# Side-chain replacements in a nanobody designed against MobS

The starting design was a 122-residue nanobody modelled against a helical stretch of the bacterial mobilization protein MobS. All structures and effects on binding were computed from predicted complexes, and none was measured.

Target sequence: MSLLGGNDLKEQQKINELELKINREKQKLDKKLTRQKILLGAFLVDALEKDSVDGLKKYTADNLLDFLTRQTDKELMKDFVVSLGGVMPVENEGDL

Starting nanobody: DVQLVESGGGSVQAGGSLRLSCAASGRNYIIIAMAWFRQAPGKEREFVVAIVPDDGDTSYADSVKGRFTISVDNAKDTVYLQMNSLKPEDTAVYYCAAWAISILTRELKEYWGLGTQVTVSS

Computed backbone of the complex, before any changes:
């Protein structure tokens, strides 16, 4: 983050103090926003498990992986997306 | 993005008062701090005052302490600068600045208005 340059020592000190305050407030807000995302995720999962919102399960299954940008995140969520899309296949245990 | 629109500038005689407003608009951002800066012709932009709306913490340049008061109306996303006992030296374009975080990306960004002219005649 950058503020406009200071003109004299006292003004530059006030600008530096503002930058420190902004960074502290950002850290507080980051913690709050992280907690809110966790709660929203729990809310969404509950709605998906109950299948209580028409079209939500399909929308999530069709779009979640494309929303994710990292391959490791896509792999993390792959089984969850499969669980939204249908009945688990019956495993074929035989080699016959 | 956040947009900042200043208003309330104008001409006044020395000793007079003006009240500036800065209205912030935008979606999916939380404003962390707002400030006023000013720039007179041929000079560098200088700090005037800042406020952190969350706790009301304020910081004033020494040249305006006791004469200028910043306040915020969170319901309107607007900050006000009450300027009293104005001097010819206060003549400048006054710029509103805001620091805001995107709720989705967590990116901290700095936004500036286009400025409003304040002219103080002797």
């Amino acid at each position: 983050m950058s503020l406009l340059g200071g003109n004299d020592l006292k003004e530059q000190q006030k600008i530096n103090e503002l930058e420190l305050k902004i960074n502290r407030e950002k850290q507080k807000l980051d913690k709050k926003l992280t907690r809110q995302k966790i709660l929203l995720g729990a809310f969404l999962v509950d709605a998906l498990e109950k299948d209580s919102v028409d079209g939500l399960k399909k929308y999530t299954a069709d779009n979640l992986l494309d929303f994710l940008t990292r391959q490791t995140d896509k792999e993390l969520m792959k089984d969850f997306v499969v669980s939204l899309g249908g009945v688990m296949p019956v495993e074929n245990e035989g080699d016959l | 993005d956040v947009q900042l629109v200043e208003s309330g500038g104008g001409s006044v005689q020395a000793g007079g008062s003006l009240r500036l407003s800065c209205a912030a608009s935008g979606r999916n951002y939380i404003i962390i701090a707002m400030a006023w800066f000013r720039q007179a012709p041929g000079k560098e932009r200088e700090f005037v005052v800042a406020i952190v709306p969350d706790d009301g913490d304020t910081s004033y340049a020494d040249s305006v302490k006791g004469r200028f008061t910043i306040s915020v109306d969170n319901a309107k996303d607007t900050v006000y600068l009450q300027m009293n006992s104005l001097k010819p030296e206060d003549t400048a374009v006054y710029y509103c600045a805001a620091w805001a975080i995107s709720i989705l990306t967590r990116e901290l960004k700095e936004y500036w208005g286009l400025g409003t002219q304040v002219t103080v005649s002797s």

Numbering is sequential along each chain and follows no antibody scheme. The nanobody's framework residue Phe47 lay against target Lys14 and Ile15, and its binding loops continued along the helix. Ile32 in CDR1 and Trp99 and Leu108 in CDR3 surrounded target Ile22, while CDR2 faced target Lys21 and Glu25. Farther along, the nanobody's Arg106 reached target Asp30, Leu33 and Thr34. Each round altered the working design, meaning the best one so far, and was compared with it.

## Round 1: aspartate 57 to arginine, arginine 106 to alanine

For the Arg57/Ala106 variant, expected binding was far weaker than the working design's. No reliable pose emerged. Asp57 in CDR2 had formed a salt bridge with target Lys21, which arginine would tend to repel. Alanine lacks the reach and polar groups with which Arg106 had hydrogen-bonded around target Asp30 to Thr34. Either replacement could have been responsible.

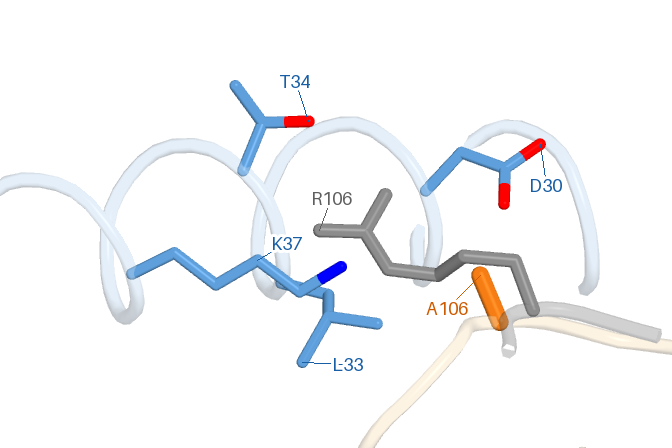
Arginine 106 to alanine beside target Asp30, Leu33, Thr34 and Lys37, with the old side chain gray, the new one orange and target residues blue. Each close-up shows one of several predicted models, with close polar atoms joined by dashes; some don't hold up in repeat predictions, and the text doesn't count them.

## Round 2: isoleucine 101 to valine

The predicted outcome for Val101 was a gain of affinity. The shorter CDR3 side chain still rested on target Lys26 and Leu29. The nanobody's Arg106 gained a backbone hydrogen bond to target Lys26 and stopped packing against Thr34, suggesting that the loop had settled differently. Val101 entered the working design.

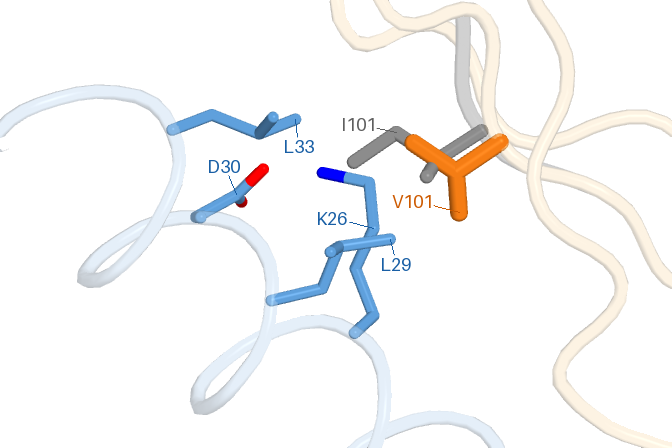
Isoleucine 101 to valine, with target Lys26, Leu29, Asp30 and Leu33.

## Round 3: valine 52 to lysine, threonine 58 to tyrosine

With Lys52 and Tyr58 in CDR2, the target was predicted to be bound worse than by the working design. Lys52 formed a salt bridge with target Glu25 but gave up valine's packing against Lys21, and the nanobody's Asp54 lost its salt bridge to target Lys28. Neither residue at 58 made steady contact. The new charge pair apparently did not offset these losses.

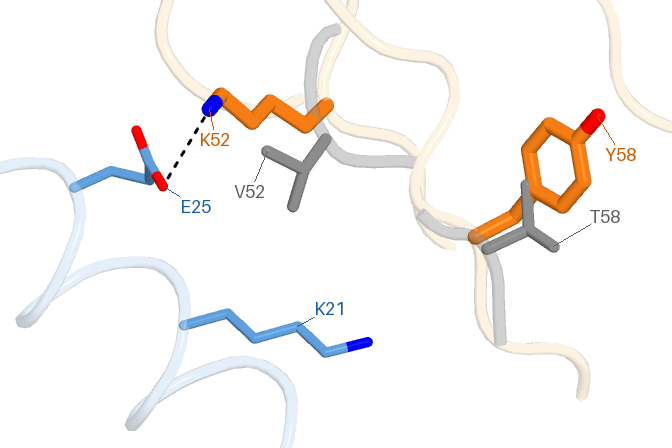
Valine 52 to lysine and threonine 58 to tyrosine, with target Lys21 and Glu25.

## Round 4: alanine 33 to leucine, tryptophan 99 to lysine

Weaker binding was computed for Leu33 with Lys99. In CDR1, leucine touched target Ile22 as alanine had. Trp99 had covered target Leu3, Leu18 and Ile22, whereas lysine retained only Ile22. A narrow, charged side chain was probably a poor cover for this hydrophobic patch, although its effect was not isolated.

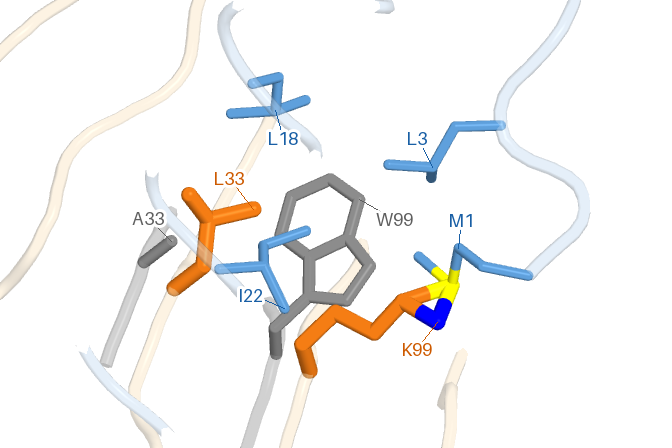
Tryptophan 99 to lysine and alanine 33 to leucine, with target Met1, Leu3, Leu18 and Ile22.

## Round 5: alanine 50 to leucine

For the Leu50 variant, expected binding was on par with the working design's. The larger CDR2 side chain kept contact with target Leu18 and also reached Ile22, but the salt bridge from nanobody Asp54 to target Lys28 disappeared. The extra bulk brought no net benefit, and Ala50 stayed.

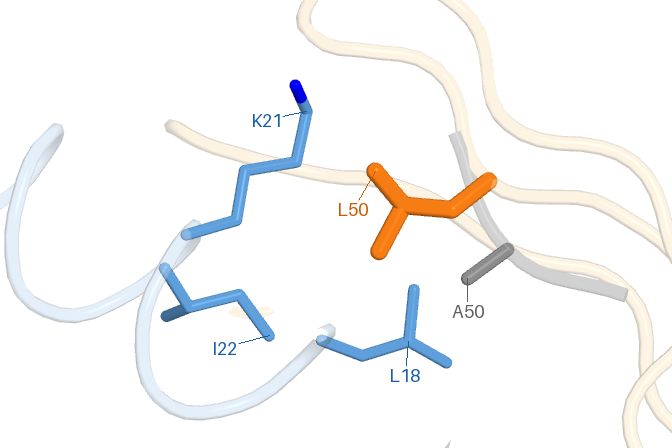
Alanine 50 to leucine, with target Leu18, Lys21 and Ile22.

## Round 6: valine 101 to methionine

The prediction for Met101 was essentially no change in affinity. The flexible side chain extended beyond target Lys26 and Leu29 to Asp30 and Leu33, while the nanobody's Phe47 lost a backbone hydrogen bond to target Glu11. Val101 was retained. Since methionine matched it, small size alone could not explain valine's advantage over isoleucine.

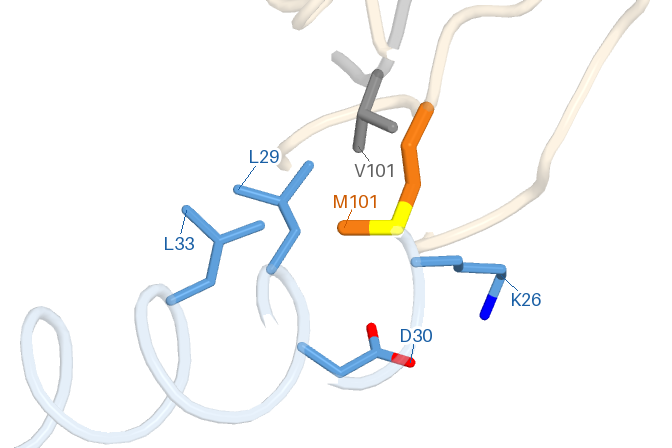
Valine 101 to methionine, with target Lys26, Leu29, Asp30 and Leu33.

## Round 7: isoleucine 32 to phenylalanine, leucine 108 to valine

With Phe32 and Val108, the target was predicted to be bound far worse, and the complex could not be modelled reliably. Both original side chains had lain against target Ile22 and Lys26. Enlarging one while shortening the other may have spoiled their fit around the helix.

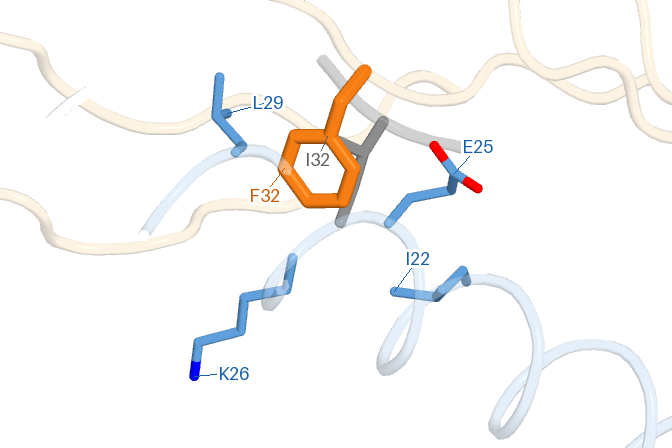
Isoleucine 32 to phenylalanine, with target Ile22, Glu25, Lys26 and Leu29.

## Round 8: aspartate 55 to tyrosine, tryptophan 99 to methionine

Computed binding was weaker for Tyr55 with Met99. In CDR2, tyrosine removed a negative charge near target Glu25, packed against that residue and hydrogen-bonded to target Lys28. Met99, like lysine earlier, held target Ile22 but lost Leu3 and Leu18. This repeated loss suggested that the patch needed tryptophan's broad ring, beyond simple hydrophobicity.

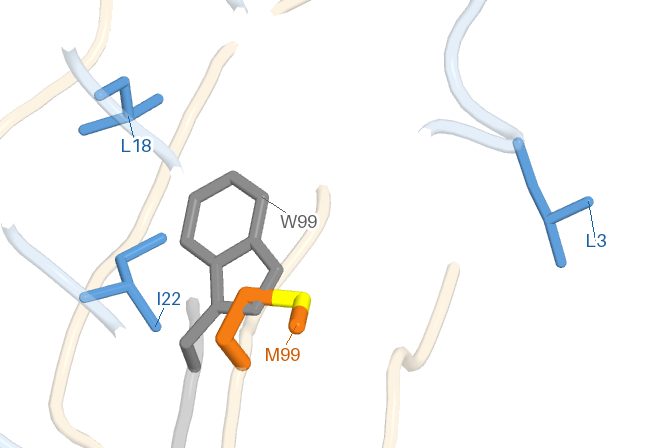
Tryptophan 99 to methionine, with target Leu3, Leu18 and Ile22.

## Round 9: aspartate 57 to valine, serine 59 to histidine

The Val57/His59 variant was expected to bind more weakly than the working design. Valine lost both the packing and the salt bridge with target Lys21. Ser59 had only grazed target Lys14 and Lys21, and histidine made no lasting contact. Detachment of this part of CDR2 was a plausible cause.

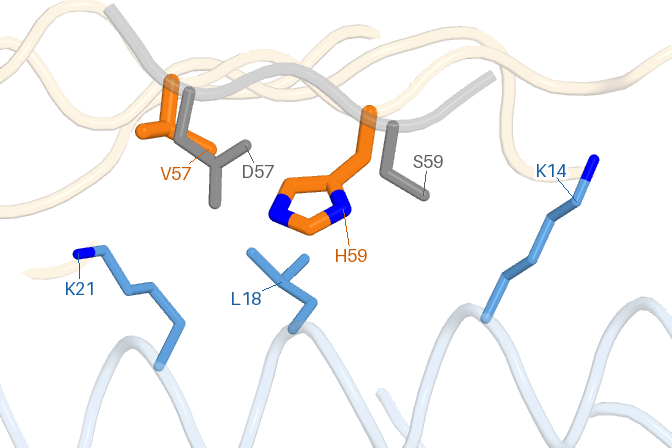
Aspartate 57 to valine and serine 59 to histidine, with target Lys14, Leu18 and Lys21.

## Round 10: leucine 104 to phenylalanine, leucine 108 to isoleucine

Predicted affinity was about unchanged with Phe104 and Ile108, and neither was kept. Position 104 in CDR3 remained at the fringe of target Lys37. Ile108 touched target Ile22 and Lys26 more lightly than leucine had, so some loosening there seemed tolerable.

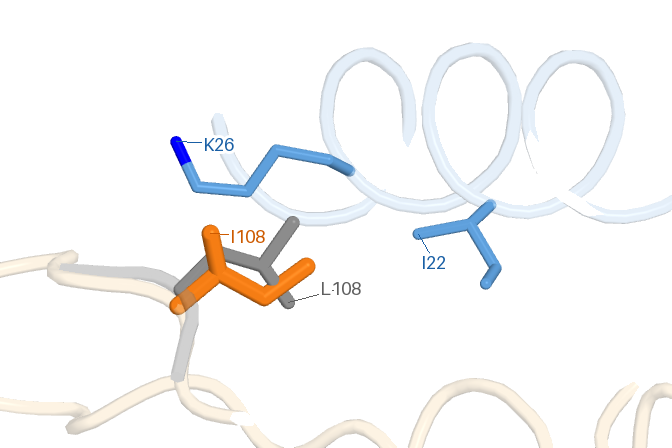
Leucine 108 to isoleucine, with target Ile22 and Lys26.

## Round 11: valine 52 to histidine, leucine 108 to valine

With His52 and Val108, the modelled nanobody bound the target worse than the working design did. Histidine kept target Lys21 but lost Glu25, and the shorter Val108 kept target Lys26 but lost Ile22. Each replacement thus weakened a bridge between helical turns, and either could have contributed.

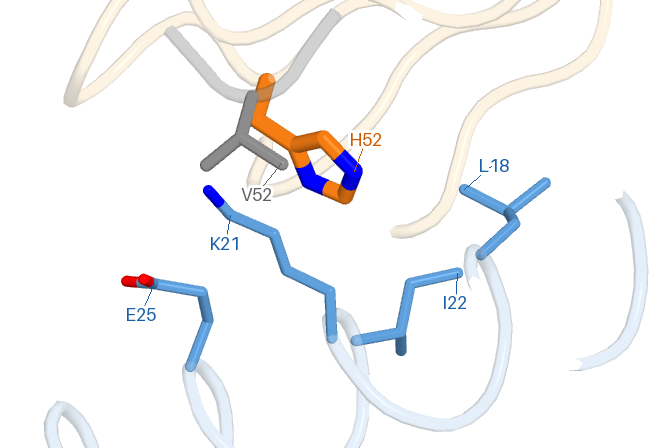
Valine 52 to histidine, with target Leu18, Lys21, Ile22 and Glu25.

## Round 12: isoleucine 32 to valine

Computed binding was essentially unaltered for Val32. Isoleucine had contacted target Ile22, Glu25 and Lys26, whereas valine kept only Glu25. The contacts did not explain why this loss carried so little cost. Ile32 remained in place.

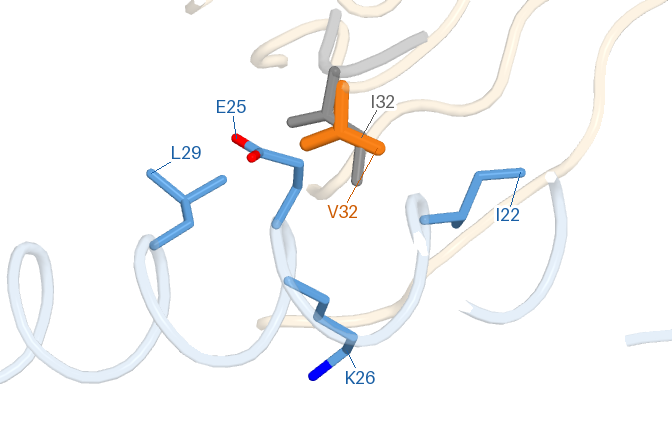
Isoleucine 32 to valine, with target Ile22, Glu25, Lys26 and Leu29.

## Round 13: isoleucine 103 to tyrosine

For the Tyr103 variant, expected binding matched the working design's. This CDR3 position went from brushing target Leu33 to packing against it, but the nanobody's Arg106 lost a salt bridge with target Asp30. The changes may have cancelled, and tyrosine was not adopted.

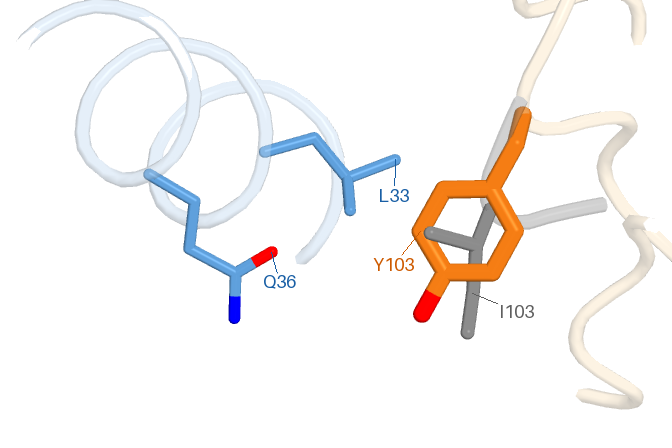
Isoleucine 103 to tyrosine, with target Leu33 and Gln36.

## Round 14: aspartate 54 to asparagine, leucine 104 to serine

A gain of affinity was predicted for Asn54 with Ser104. Asp54 had paired with target Lys28 but also sat near the like-charged Glu25. Neutral asparagine gave up the salt bridge and hydrogen-bonded to Glu25 instead. Ser104 made no steady contact where leucine had made little. Relief of repulsion was a plausible explanation, though the replacements were not separated. Both joined the working design.

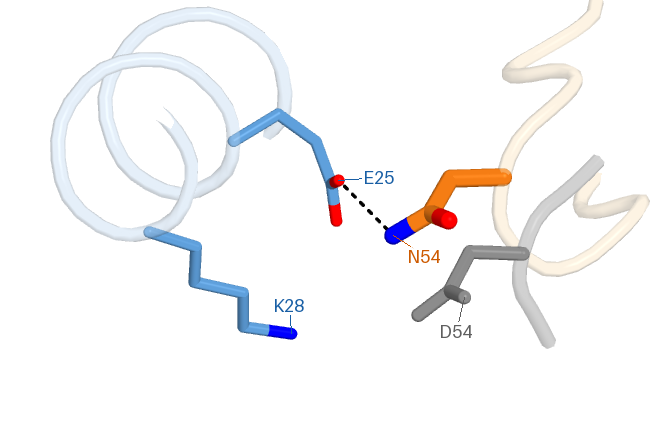
Aspartate 54 to asparagine, with target Glu25 and Lys28.

## Round 15: asparagine 54 to threonine, aspartate 57 to proline

With Thr54 and Pro57, the target was predicted to be bound about as well as before, and neither was carried forward. Threonine preserved the hydrogen bond to target Glu25, consistent with a neutral donor suiting this site. Asp57 only skimmed target Lys21 in this working design, as did proline, so their earlier salt bridge appeared dispensable here.

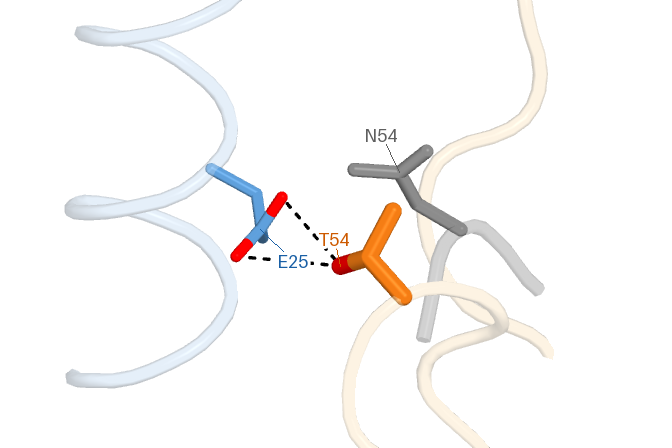
Asparagine 54 to threonine, with target Glu25.

## Round 16: leucine 108 to tyrosine

Weaker binding was computed for Tyr108. The ring still contacted target Ile22 and Lys26, but neighbouring interactions gave way. Nanobody Ile32 left target Glu25, while Val101 lost its packing and Arg106 its backbone hydrogen bond with target Lys26. The larger side chain probably displaced the surrounding loops.

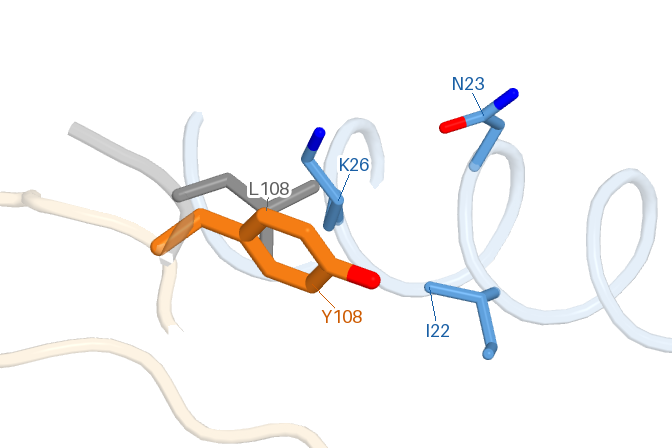
Leucine 108 to tyrosine, with target Ile22, Asn23 and Lys26.

## Round 17: valine 52 to isoleucine, arginine 106 to glutamine

The Ile52/Gln106 variant was expected to bind more strongly than the working design. Ile52 preserved packing against target Lys21 and Glu25. Arg106 had formed a salt bridge with target Asp30 but lay near the positive Lys37. Glutamine hydrogen-bonded to both and to Thr34, while keeping the contacts with target Lys26 and Leu33. Nanobody Ile103 and Ser104 also gained backbone hydrogen bonds to target Lys37. Removing the charge may have let CDR3 approach, although Ile52 could also have contributed. Both replacements were carried forward.

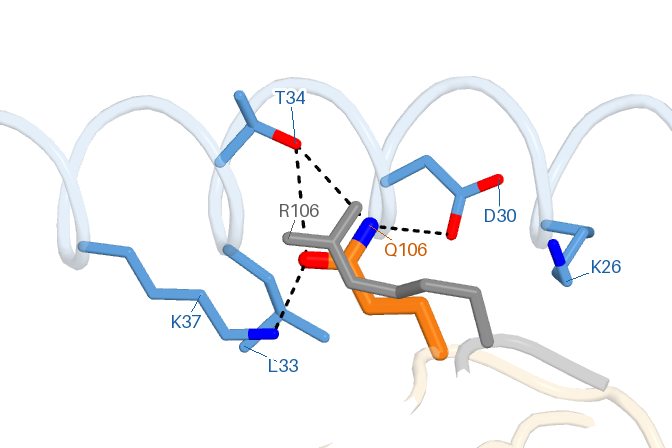
Arginine 106 to glutamine, with target Lys26, Asp30, Leu33, Thr34 and Lys37.

## Round 18: isoleucine 32 to serine, glutamine 106 to valine

The predicted outcome for Ser32 with Val106 was a large loss of affinity. Serine made only glancing contacts where isoleucine had packed against target Ile22, Glu25 and Lys26. Val106 kept the backbone bond to target Lys26 and lay against Asp30 and Leu33, but lost the hydrogen bonds to Asp30, Thr34 and Lys37. Hydrophobic packing and polar bonding were therefore lost together.

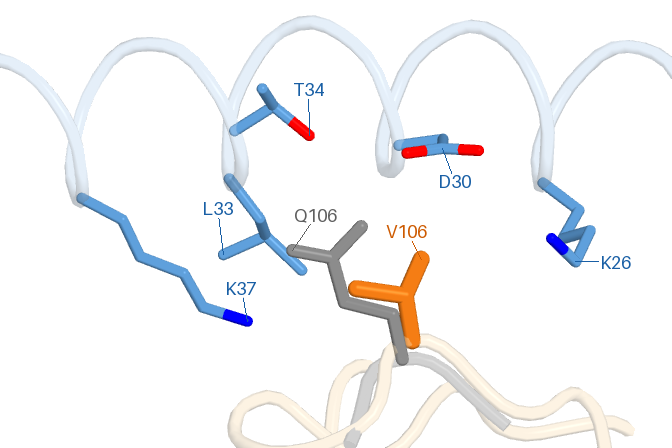
Glutamine 106 to valine, with target Lys26, Asp30, Leu33, Thr34 and Lys37.

## Round 19: isoleucine 103 to valine, glutamate 110 to glutamine

With Val103 and Gln110 in CDR3, the target was predicted to be bound about as well as by the working design. Position 103 kept its hydrogen bond to target Lys37, which used the backbone and so needed no particular side chain. Position 110 made no steady contact in either form. Neither replacement was retained.

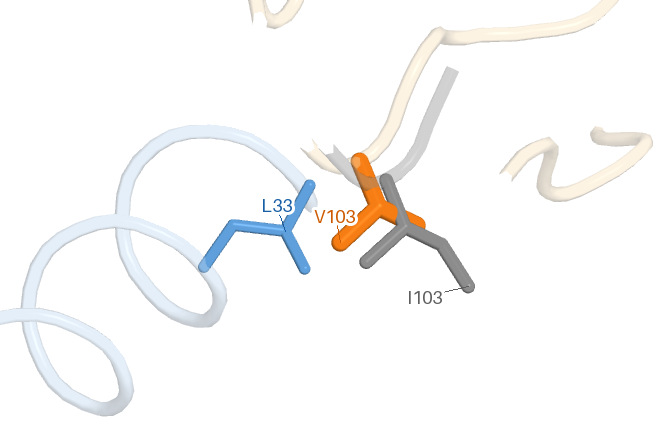
Isoleucine 103 to valine, with target Leu33.

## The final design

The best design came from round 17 and differed from the start at Ile52, Asn54, Val101, Ser104 and Gln106. Its predicted binding was far better than the starting design's, with moderate confidence in the modelled interface.

Final nanobody: DVQLVESGGGSVQAGGSLRLSCAASGRNYIIIAMAWFRQAPGKEREFVVAIIPNDGDTSYADSVKGRFTISVDNAKDTVYLQMNSLKPEDTAVYYCAAWAVSISTQELKEYWGLGTQVTVSS

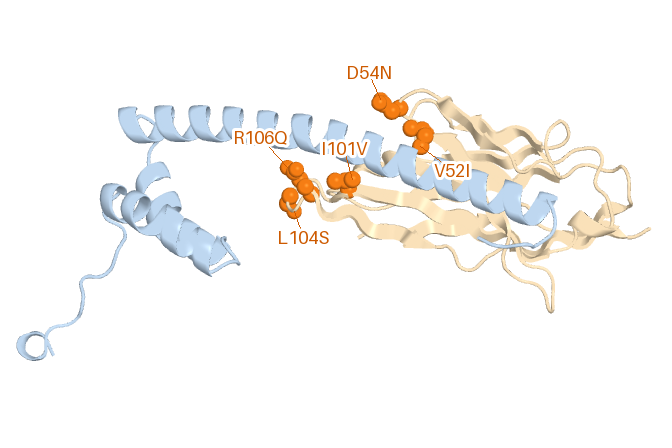
The final complex, with the target pale blue, the nanobody pale orange and side chains that differ from the start as orange spheres.

## What the predictions favored

The predictions favored hydrophobic cover over the middle of the target helix. Nanobody Trp99 spanned target Leu18 and Ile22, with isoleucine or valine at 32 and leucine or isoleucine at 108 alongside. Valine or isoleucine at 52 suited the hydrocarbon stems of target Lys21 and Glu25, and valine or methionine at 101 suited target Lys26 and Leu29. Framework Phe47 covered target Lys14 and Ile15 but was never varied.

Where the target presented opposite charges side by side, the favored designs carried neutral hydrogen-bonding residues: asparagine or threonine at nanobody position 54 beside target Glu25 and Lys28, and glutamine at 106 among target Asp30, Thr34 and Lys37. Extra bulk at nanobody positions 50, 103 and 104 offered no predicted gain.

The clearest replacement to avoid was tyrosine at 108, which was unfavorable on its own. Paired replacements also argued, less directly, against lysine or methionine at 99, alanine or valine at 106, phenylalanine or serine at 32, lysine or histidine at 52, arginine or valine at 57, and valine at 108.